The target is a nucleic acid-binding protein from the Terrabacteria group.

Target sequence: MRFALAQLRKLAMPYSFDESLDLSEELNGFEDIISSKPCEVHTVIKERGVDTYLCIFNIRIEVIMEDAVSLDEVPYTIETIAEEIFSTDDSIEDVFLIEGQTIDTKEAILTNILVNKPMSLTNEEYESDIEEEPEERKINPAFASLKDLL

Starting binder sequence: SDEEQLRILELIYRKLYRMLRELEEEAEEGDGEEAEEIRREIRRLRAALHQIYRKIRRLLKKIEESQ

In silico complex, binder last:
């Protein structure tokens, strides 16, 4: 769902709504996801400051995933409740930064689906390049952008 | 697009890292079976972060090669 900041400033808070999202194009970028049904989301928006909003998402989606061993197609239901902050204030940690005049909740919803799916991990992935713990210093999200990870 | 996928991978990485920090704090306070289950989840998150980091690096190289 997209909201203009001008709309959000006029809404009576908390504001809640339901939506059904077709995320099939976005999810096709991930190899282990074969298909998905529409994503059902209940969203509650609360004001937390000047142009700063807390979004509470209740997410339900069914995906068809490929089992890495059998190659069978297996249905998997993802249900999660997630809280994300949207703000124009770039000094707030762990927010979805509002760089324009609009909020789009789709990225936050998609992110919270993908972190809650099974990852396709094998012993070969652990052994092929690095057999020790991940290099936490190189994987520190304290860096401002993905350029810092290179 | 590759840039859109890269943005989503970055968001996934940041979320997983936040989840890991929270579990590491819980593990310091816990004991017994509950703490052991938390430590297992920590290991899973660290492995997932490593996998996402490698995907991000591969995708960045792909984008650079296409320029």
């Amino acid at each position: 769902m997209r909201f203009a900041l001008a709309q959000l400033r006029k809404l009576a808070m908390p504001y809640s709504f339901d939506e059904s999202l077709d995320l099939s194009e976005e999810l096709n970028g991930f190899e282990d996801i074969i298909s998905s049904k529409p994503c059902e989301v209940h969203t509650v928006i609360k004001e937390r400051g000047v142009d700063t909003y807390l979004c509470i998402f209740n997410i339900r989606i069914e995906v068809i995933m490929e089992d890495a061993v059998s190659l069978d197609e297996v249905p998997y239901t993802i249900e999660t409740i997630a809280e994300e902050i949207f703000s124009t204030d770039d000094s707030i940690e762990d927010v979805f930064l509002i760089e324009g005049q609009t909020i789009d909740t789709k990225e936050a919803i998609l992110t919270n689906i993908l972190v809650n799916k099974p990852m396709s991990l094998t012993n070969e992935e652990y052994e092929s390049d690095i057999e020790e713990e991940p290099e936490e210093r190189k994987i520190n999200p304290a860096f401002a952008s993905l350029k810092d990870l290179l | 697009s590759d840039e859109e996928q890269l943005r989503i991978l970055e968001l996934i990485y940041r979320k997983l890292y936040r989840m890991l920090r929270e579990l590491e704090e819980e593990a310091e306070e816990g004991d017994g079976e509950e703490a052991e289950e938390i430590r297992r989840e920590i290991r899973r998150l660290r492995a997932a972060l490593h996998q996402i980091y490698r995907k991000i690096r591969r995708l960045l190289k792909k984008i650079e090669e296409s320029q």

All structures here, and all verdicts on whether binding rises, falls or holds, are computed rather than measured.

## Round 1: K15L and L49W

Is the binder predicted to hold the target less or more avidly with K15L and L49W?

Result: Less avidly. In the binder's first helix, L15 still touches target V115 but cannot keep lysine's salt bridge to E84 or hydrogen bond to N112. In the second helix, W49 trades target I139 for E136. The lost polar bonds are a plausible cause, though either mutation could be responsible. The starting design remains the incumbent.

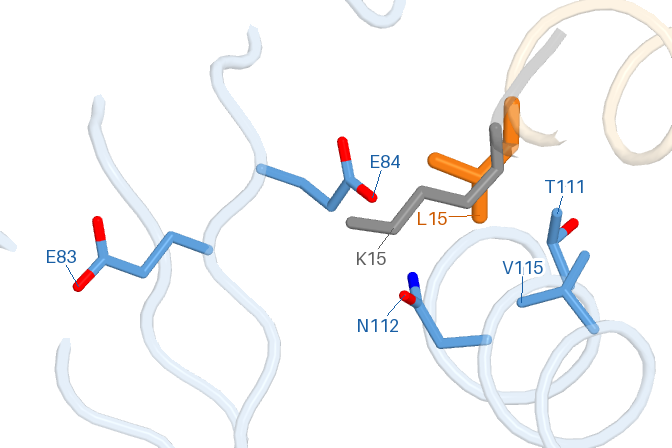
K15L near target E84, N112 and V115, with the old side chain gray, the new one orange and target residues blue. Throughout, dashed lines are the polar contacts of just the one model drawn; a bond that most other predictions lack is treated as absent in the text.

## Round 2: Q5S and I12H

Is the Q5S/I12H variant predicted to bind more strongly?

Result: No, it appears to bind far more weakly, and no reliable pose emerges. In the incumbent, Q5 hydrogen-bonds to the backbone of target G29, and I12 nestles against target F30, L114 and V115. Polar histidine may suit that greasy patch poorly. Both mutations are dropped.

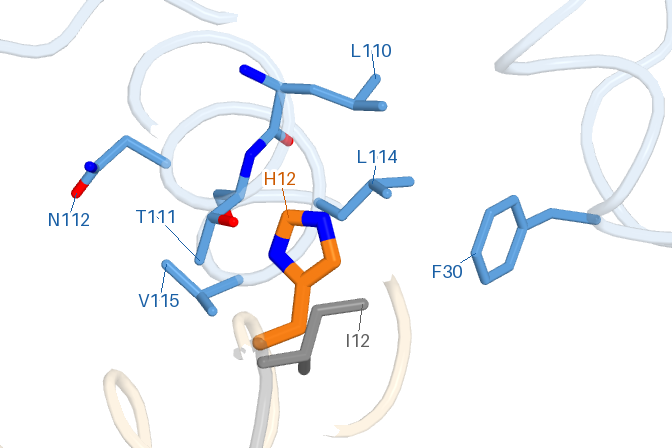
I12H, laid onto the incumbent's pose, near target F30, L114 and V115.

## Round 3: L11R and R21K

Do L11R and R21K sacrifice predicted binding strength?

Result: Yes, so neither is kept. Binder L11 lay against target F96, E107 and T111. Arginine retains F96, pairs with E107 and hydrogen-bonds to the backbone of D94 and V95. However, binder K21 loses arginine's salt bridges to target E93 and D94. New polar bonds do not guarantee a net gain.

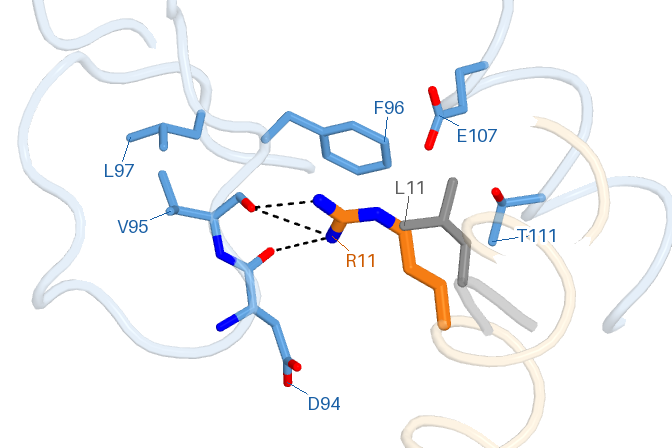
L11R among target D94, V95, F96 and E107.

## Round 4: I8L and R44I

Does the I8L/R44I variant gain or lose modelled affinity?

Result: It gains affinity and becomes the incumbent. Binder L8 keeps target F30 and L110 and adds L114. In the second helix, R44 had no stable partner, whereas I44 meets target Y126. Both additions plausibly bury more nonpolar surface. The pose also shifts, bringing binder Y13 to target E135 and R137.

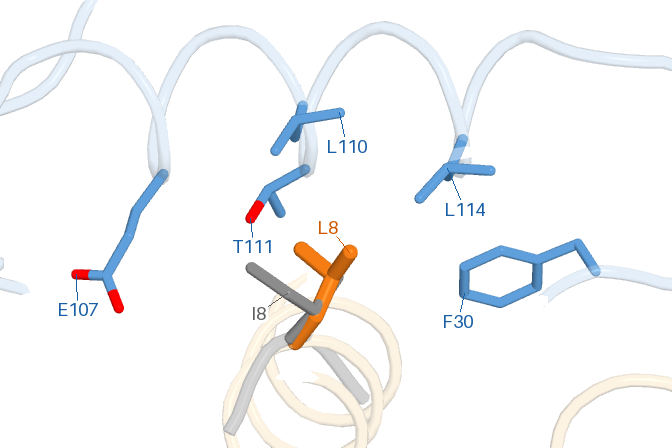
I8L beside target F30, L110 and L114.

## Round 5: L8S and Y13D

After L8S and Y13D, is binding predicted to be more or less avid?

Result: Far less avid, it seems, and the model cannot place the binder with confidence. Small, polar serine probably cannot cover target F30, L110 and L114 as leucine does. Aspartate removes the binder ring that rested on target R137 and adds negative charge near an acidic loop. The incumbent stays.

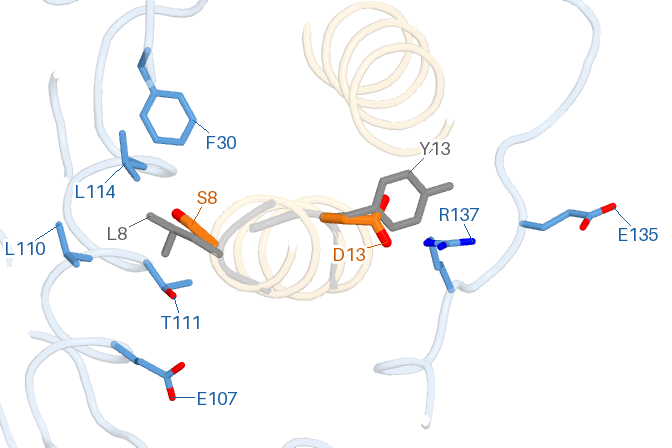
L8S and Y13D, laid onto the incumbent's pose, near target F30, L110, L114, E135 and R137.

## Round 6: Y13W

What would you expect from Y13W alone?

Result: Expect weaker binding, so tyrosine stays. Binder Y13 hydrogen-bonds to the backbone of target E135 and leans on R137. Tryptophan instead meets target A142 and L146, and the pose shifts. The larger ring may favor a less suitable arrangement of this target segment.

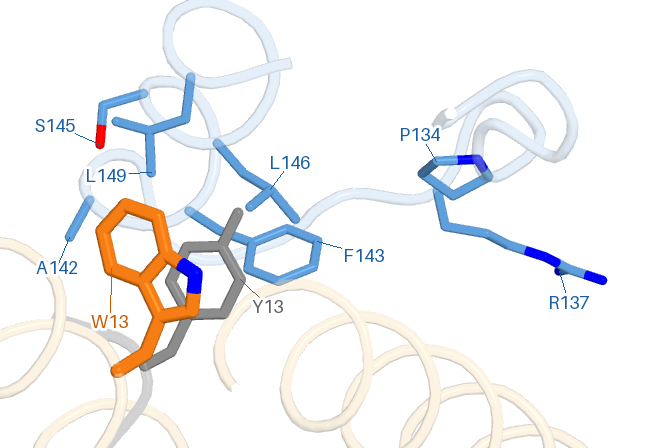
Y13W near target R137, A142 and L146.

## Round 7: Y13G and R21M

Is the Y13G/R21M variant predicted to bind less or more avidly than the incumbent?

Result: Far less avidly, and it is discarded. Binder G13 loses target E135 and R137, while uncharged M21 loses the salt bridge that R21 now makes to target E133. The pose moves, and binder Y17 lets go of target E135 and E136. Glycine may also destabilize the helix.

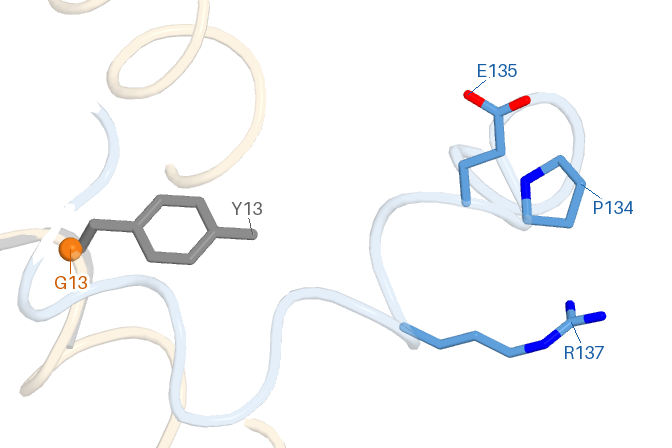
Y13G beside target P134, E135 and R137.

## Round 8: Q5H and A47G

Are Q5H and A47G predicted to strengthen binding?

Result: No, binding appears much weaker, and both are dropped. Binder H5 touches target G29 and F30 but loses glutamine's backbone hydrogen bond. A47 rested on target L121, which G47 only grazes, and the pose shifts. Losing alanine's methyl group could cost both packing and helix stability, though its share is unknown.

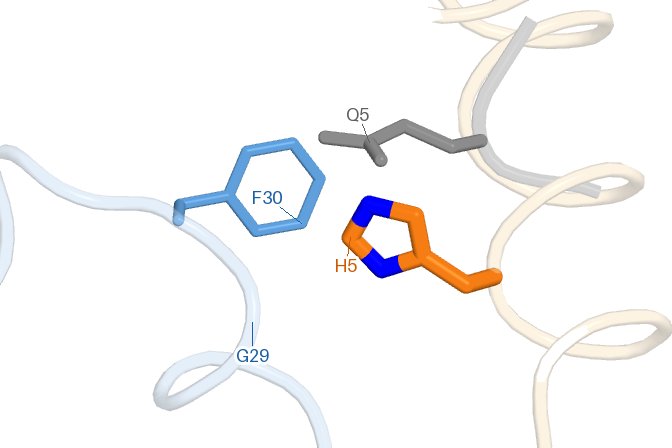
Q5H beside target G29 and F30.

## Round 9: E4M

Does E4M sacrifice computed binding strength?

Result: No, strength improves, making this the incumbent. Neither side chain, near the start of the first helix, holds a lasting target contact, so contacts do not explain the gain. Removing negative charge might help against this acidic target.

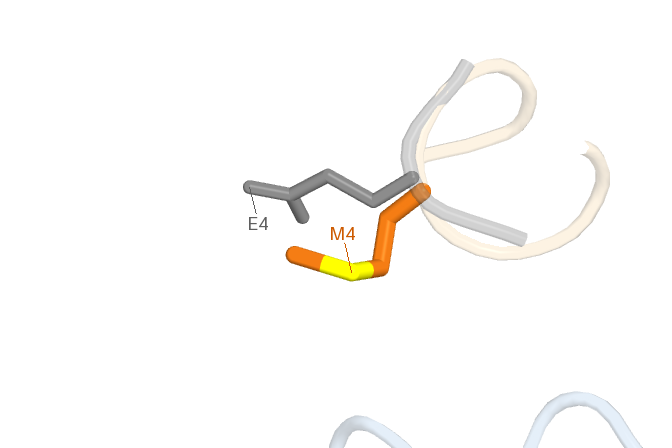
E4M, with no target residue close enough to draw.

## Round 10: E24Q

Does E24Q gain or lose predicted affinity?

Result: Neither; affinity is about the same, and E24 stays. Glutamine replaces a like-charge encounter with target E133 with a hydrogen bond, but binder R21 loses its salt bridge to that residue. The effects may cancel.

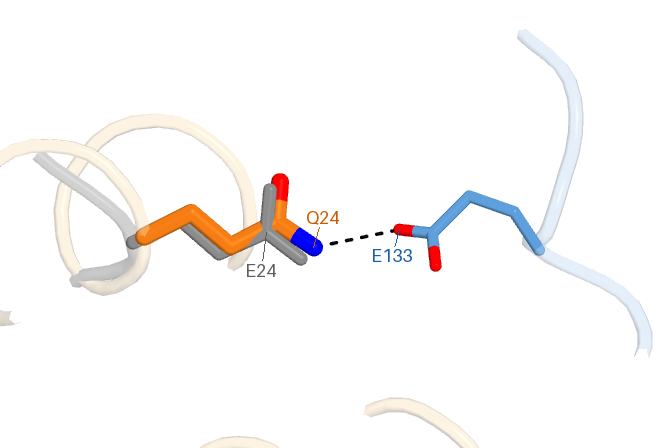
E24Q beside target E133.

## Round 11: R14Y and R46N

After R14Y and R46N, is the binder expected to bind more or less avidly?

Result: Less avidly, so the incumbent stands. Binder Y14 hydrogen-bonds to target D94 but gives up arginine's bond to the V95 backbone. Shorter, neutral N46 loses the salt bridge to target E133 and only brushes P134. The pose shifts, and shedding positive charge near acidic loops probably hurts.

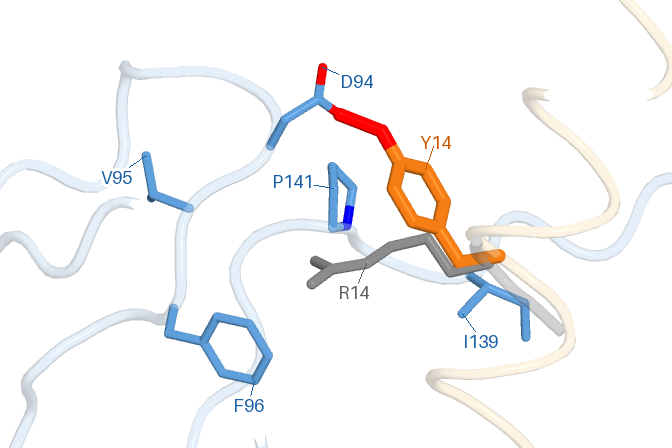
R14Y near target D94, V95, I139 and P141.

## Round 12: Q5T and I12V

What would you expect if Q5T and I12V were applied?

Result: Expect stronger binding, probably; this becomes the incumbent. Binder T5 gives up the hydrogen bond to target G29 but lies against G29 and F30. V12 keeps target L114 and V115 and exchanges F30 for T111. Binder L8 regains target L114, lost in round 9, and R14 pairs with target D94. The smaller side chains may let the helix seat better, though neither can be credited alone.

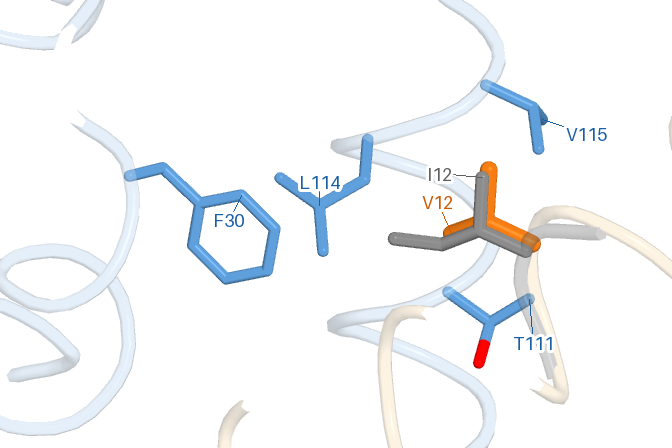
I12V among target F30, T111, L114 and V115.

## Round 13: I38L and A48K

Is the I38L/A48K variant predicted to bind less or more avidly?

Result: About equally avidly, and it is not adopted. Binder position 38 has no regular partner either way. K48 keeps alanine's contact with target M119 and reaches L121, but the pose shifts and binder I44 leaves target Y126, perhaps offsetting the addition.

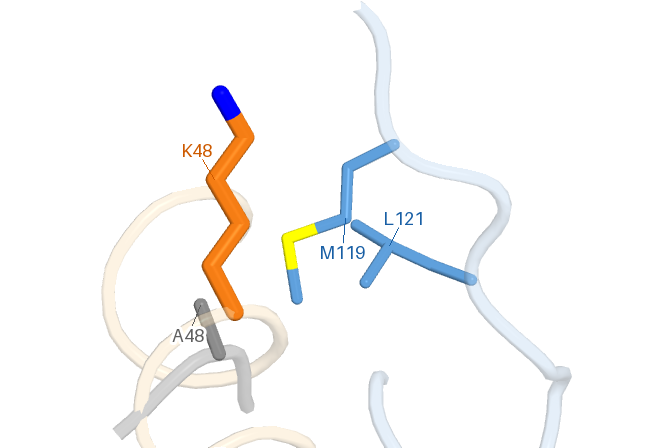
A48K beside target M119 and L121.

## Round 14: L9Y and Y13R

Is the L9Y/Y13R variant predicted to bind more strongly?

Result: No, it appears comparable, and the incumbent remains. Binder Y9 touches target F30 as leucine did. R13 loses target E135 and R137 as the pose shifts, so tyrosine's contacts seem dispensable here. Arginine's positive charge and helix preference may compensate.

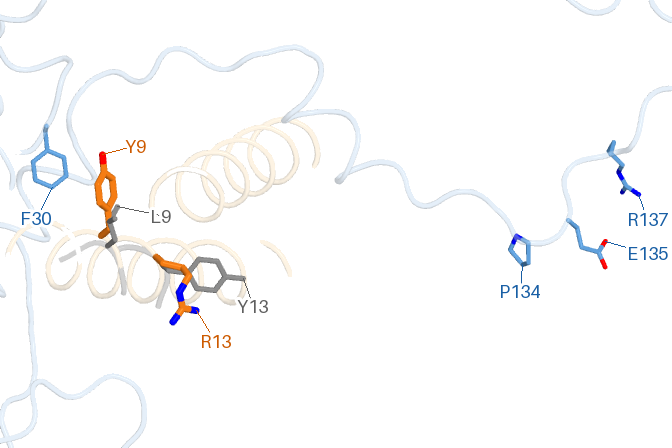
Y13R and L9Y near target F30, E135 and R137.

## Round 15: E24Q and A48K

Does combining E24Q with A48K sacrifice predicted strength?

Result: No, strength is roughly preserved, and neither is carried forward. Again binder Q24 hydrogen-bonds to target E133, and K48 adds target L121. Binder R18 switches its salt bridge from target D94 to E84, while R14 loses its own to D94. Contacts seem redistributed without net benefit.

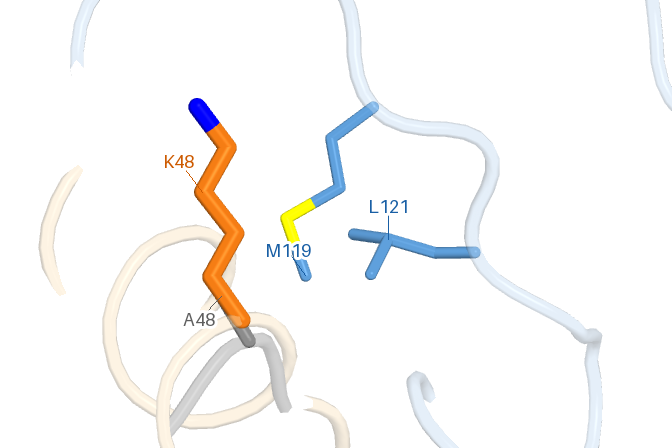
A48K next to target M119 and L121.

## Round 16: E25A

Does E25A gain or lose modelled affinity?

Result: Neither, so E25 stays. This first-helix position has no persistent target contact before or after. Unlike in round 9, removing an acidic side chain brings no gain, so overall charge alone is a poor guide.

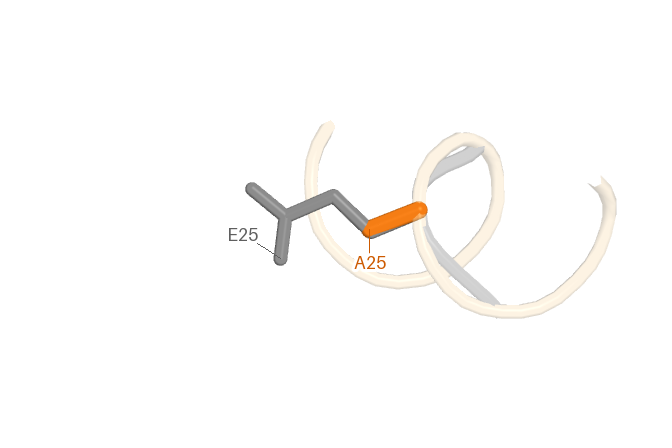
E25A, with no target residue near enough to show.

## Round 17: L8M and L11G

After L8M and L11G, is predicted binding more or less avid?

Result: Far less avid, with no dependable pose, and both are dropped. Methionine remains hydrophobic but may fit target F30, L110 and L114 differently. Glycine removes the binder leucine covering target F96, E107 and T111 and can loosen the helix. It is the likelier cause, though untested alone.

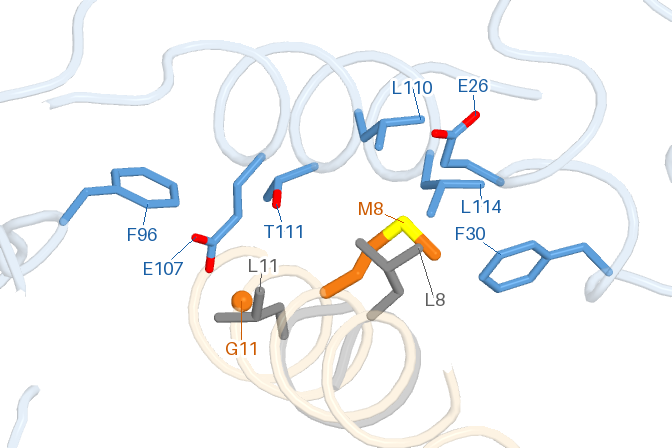
L8M and L11G, laid onto the incumbent's pose, near target F30, F96, L110, T111 and L114.

## What the predictions favor

The best design comes from round 12 and carries E4M, Q5T, I8L, I12V and R44I. It is predicted to bind far better than the start, with a confidently modelled interface.

Final binder sequence: SDEMTLRLLELVYRKLYRMLRELEEEAEEGDGEEAEEIRREIRILRAALHQIYRKIRRLLKKIEESQ

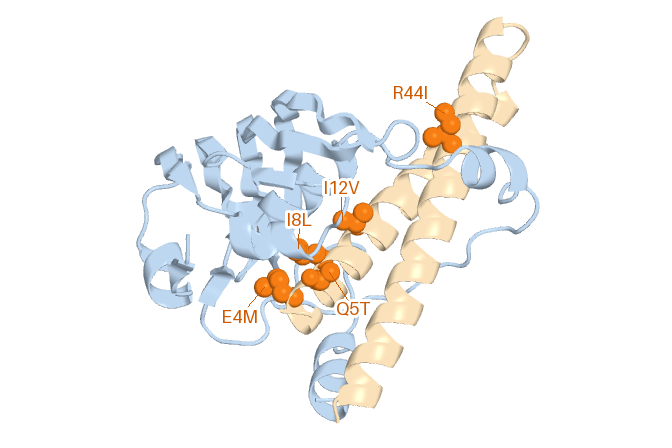
The final complex, with the target pale blue, the binder pale orange and side chains that differ from the start as orange spheres.

The predictions favor aliphatic side chains at binder positions 8, 11 and 12, covering target F30, F96, L110, T111, L114 and V115. Threonine at 5 fits beside them, and methionine beats glutamate at 4 for unclear reasons.

Around this core, they favor positive charge: binder R7 toward target E107, K15 toward E84, R14 and R18 toward D94, R21 and R46 toward E133, and R54 toward E125. On the second helix, binder I44, A47 and A48 supply nonpolar contact with target Y126, L121 and M119. Binder position 13 suits tyrosine and tolerates arginine alongside L9Y.

The predictions argue against tryptophan at 13, polar residues in the core, glycine in the helical interface and removal of the basic side chains at 14, 15, 21 and 46. Except for tryptophan, these cautions rest on paired mutations, so individual blame remains an inference.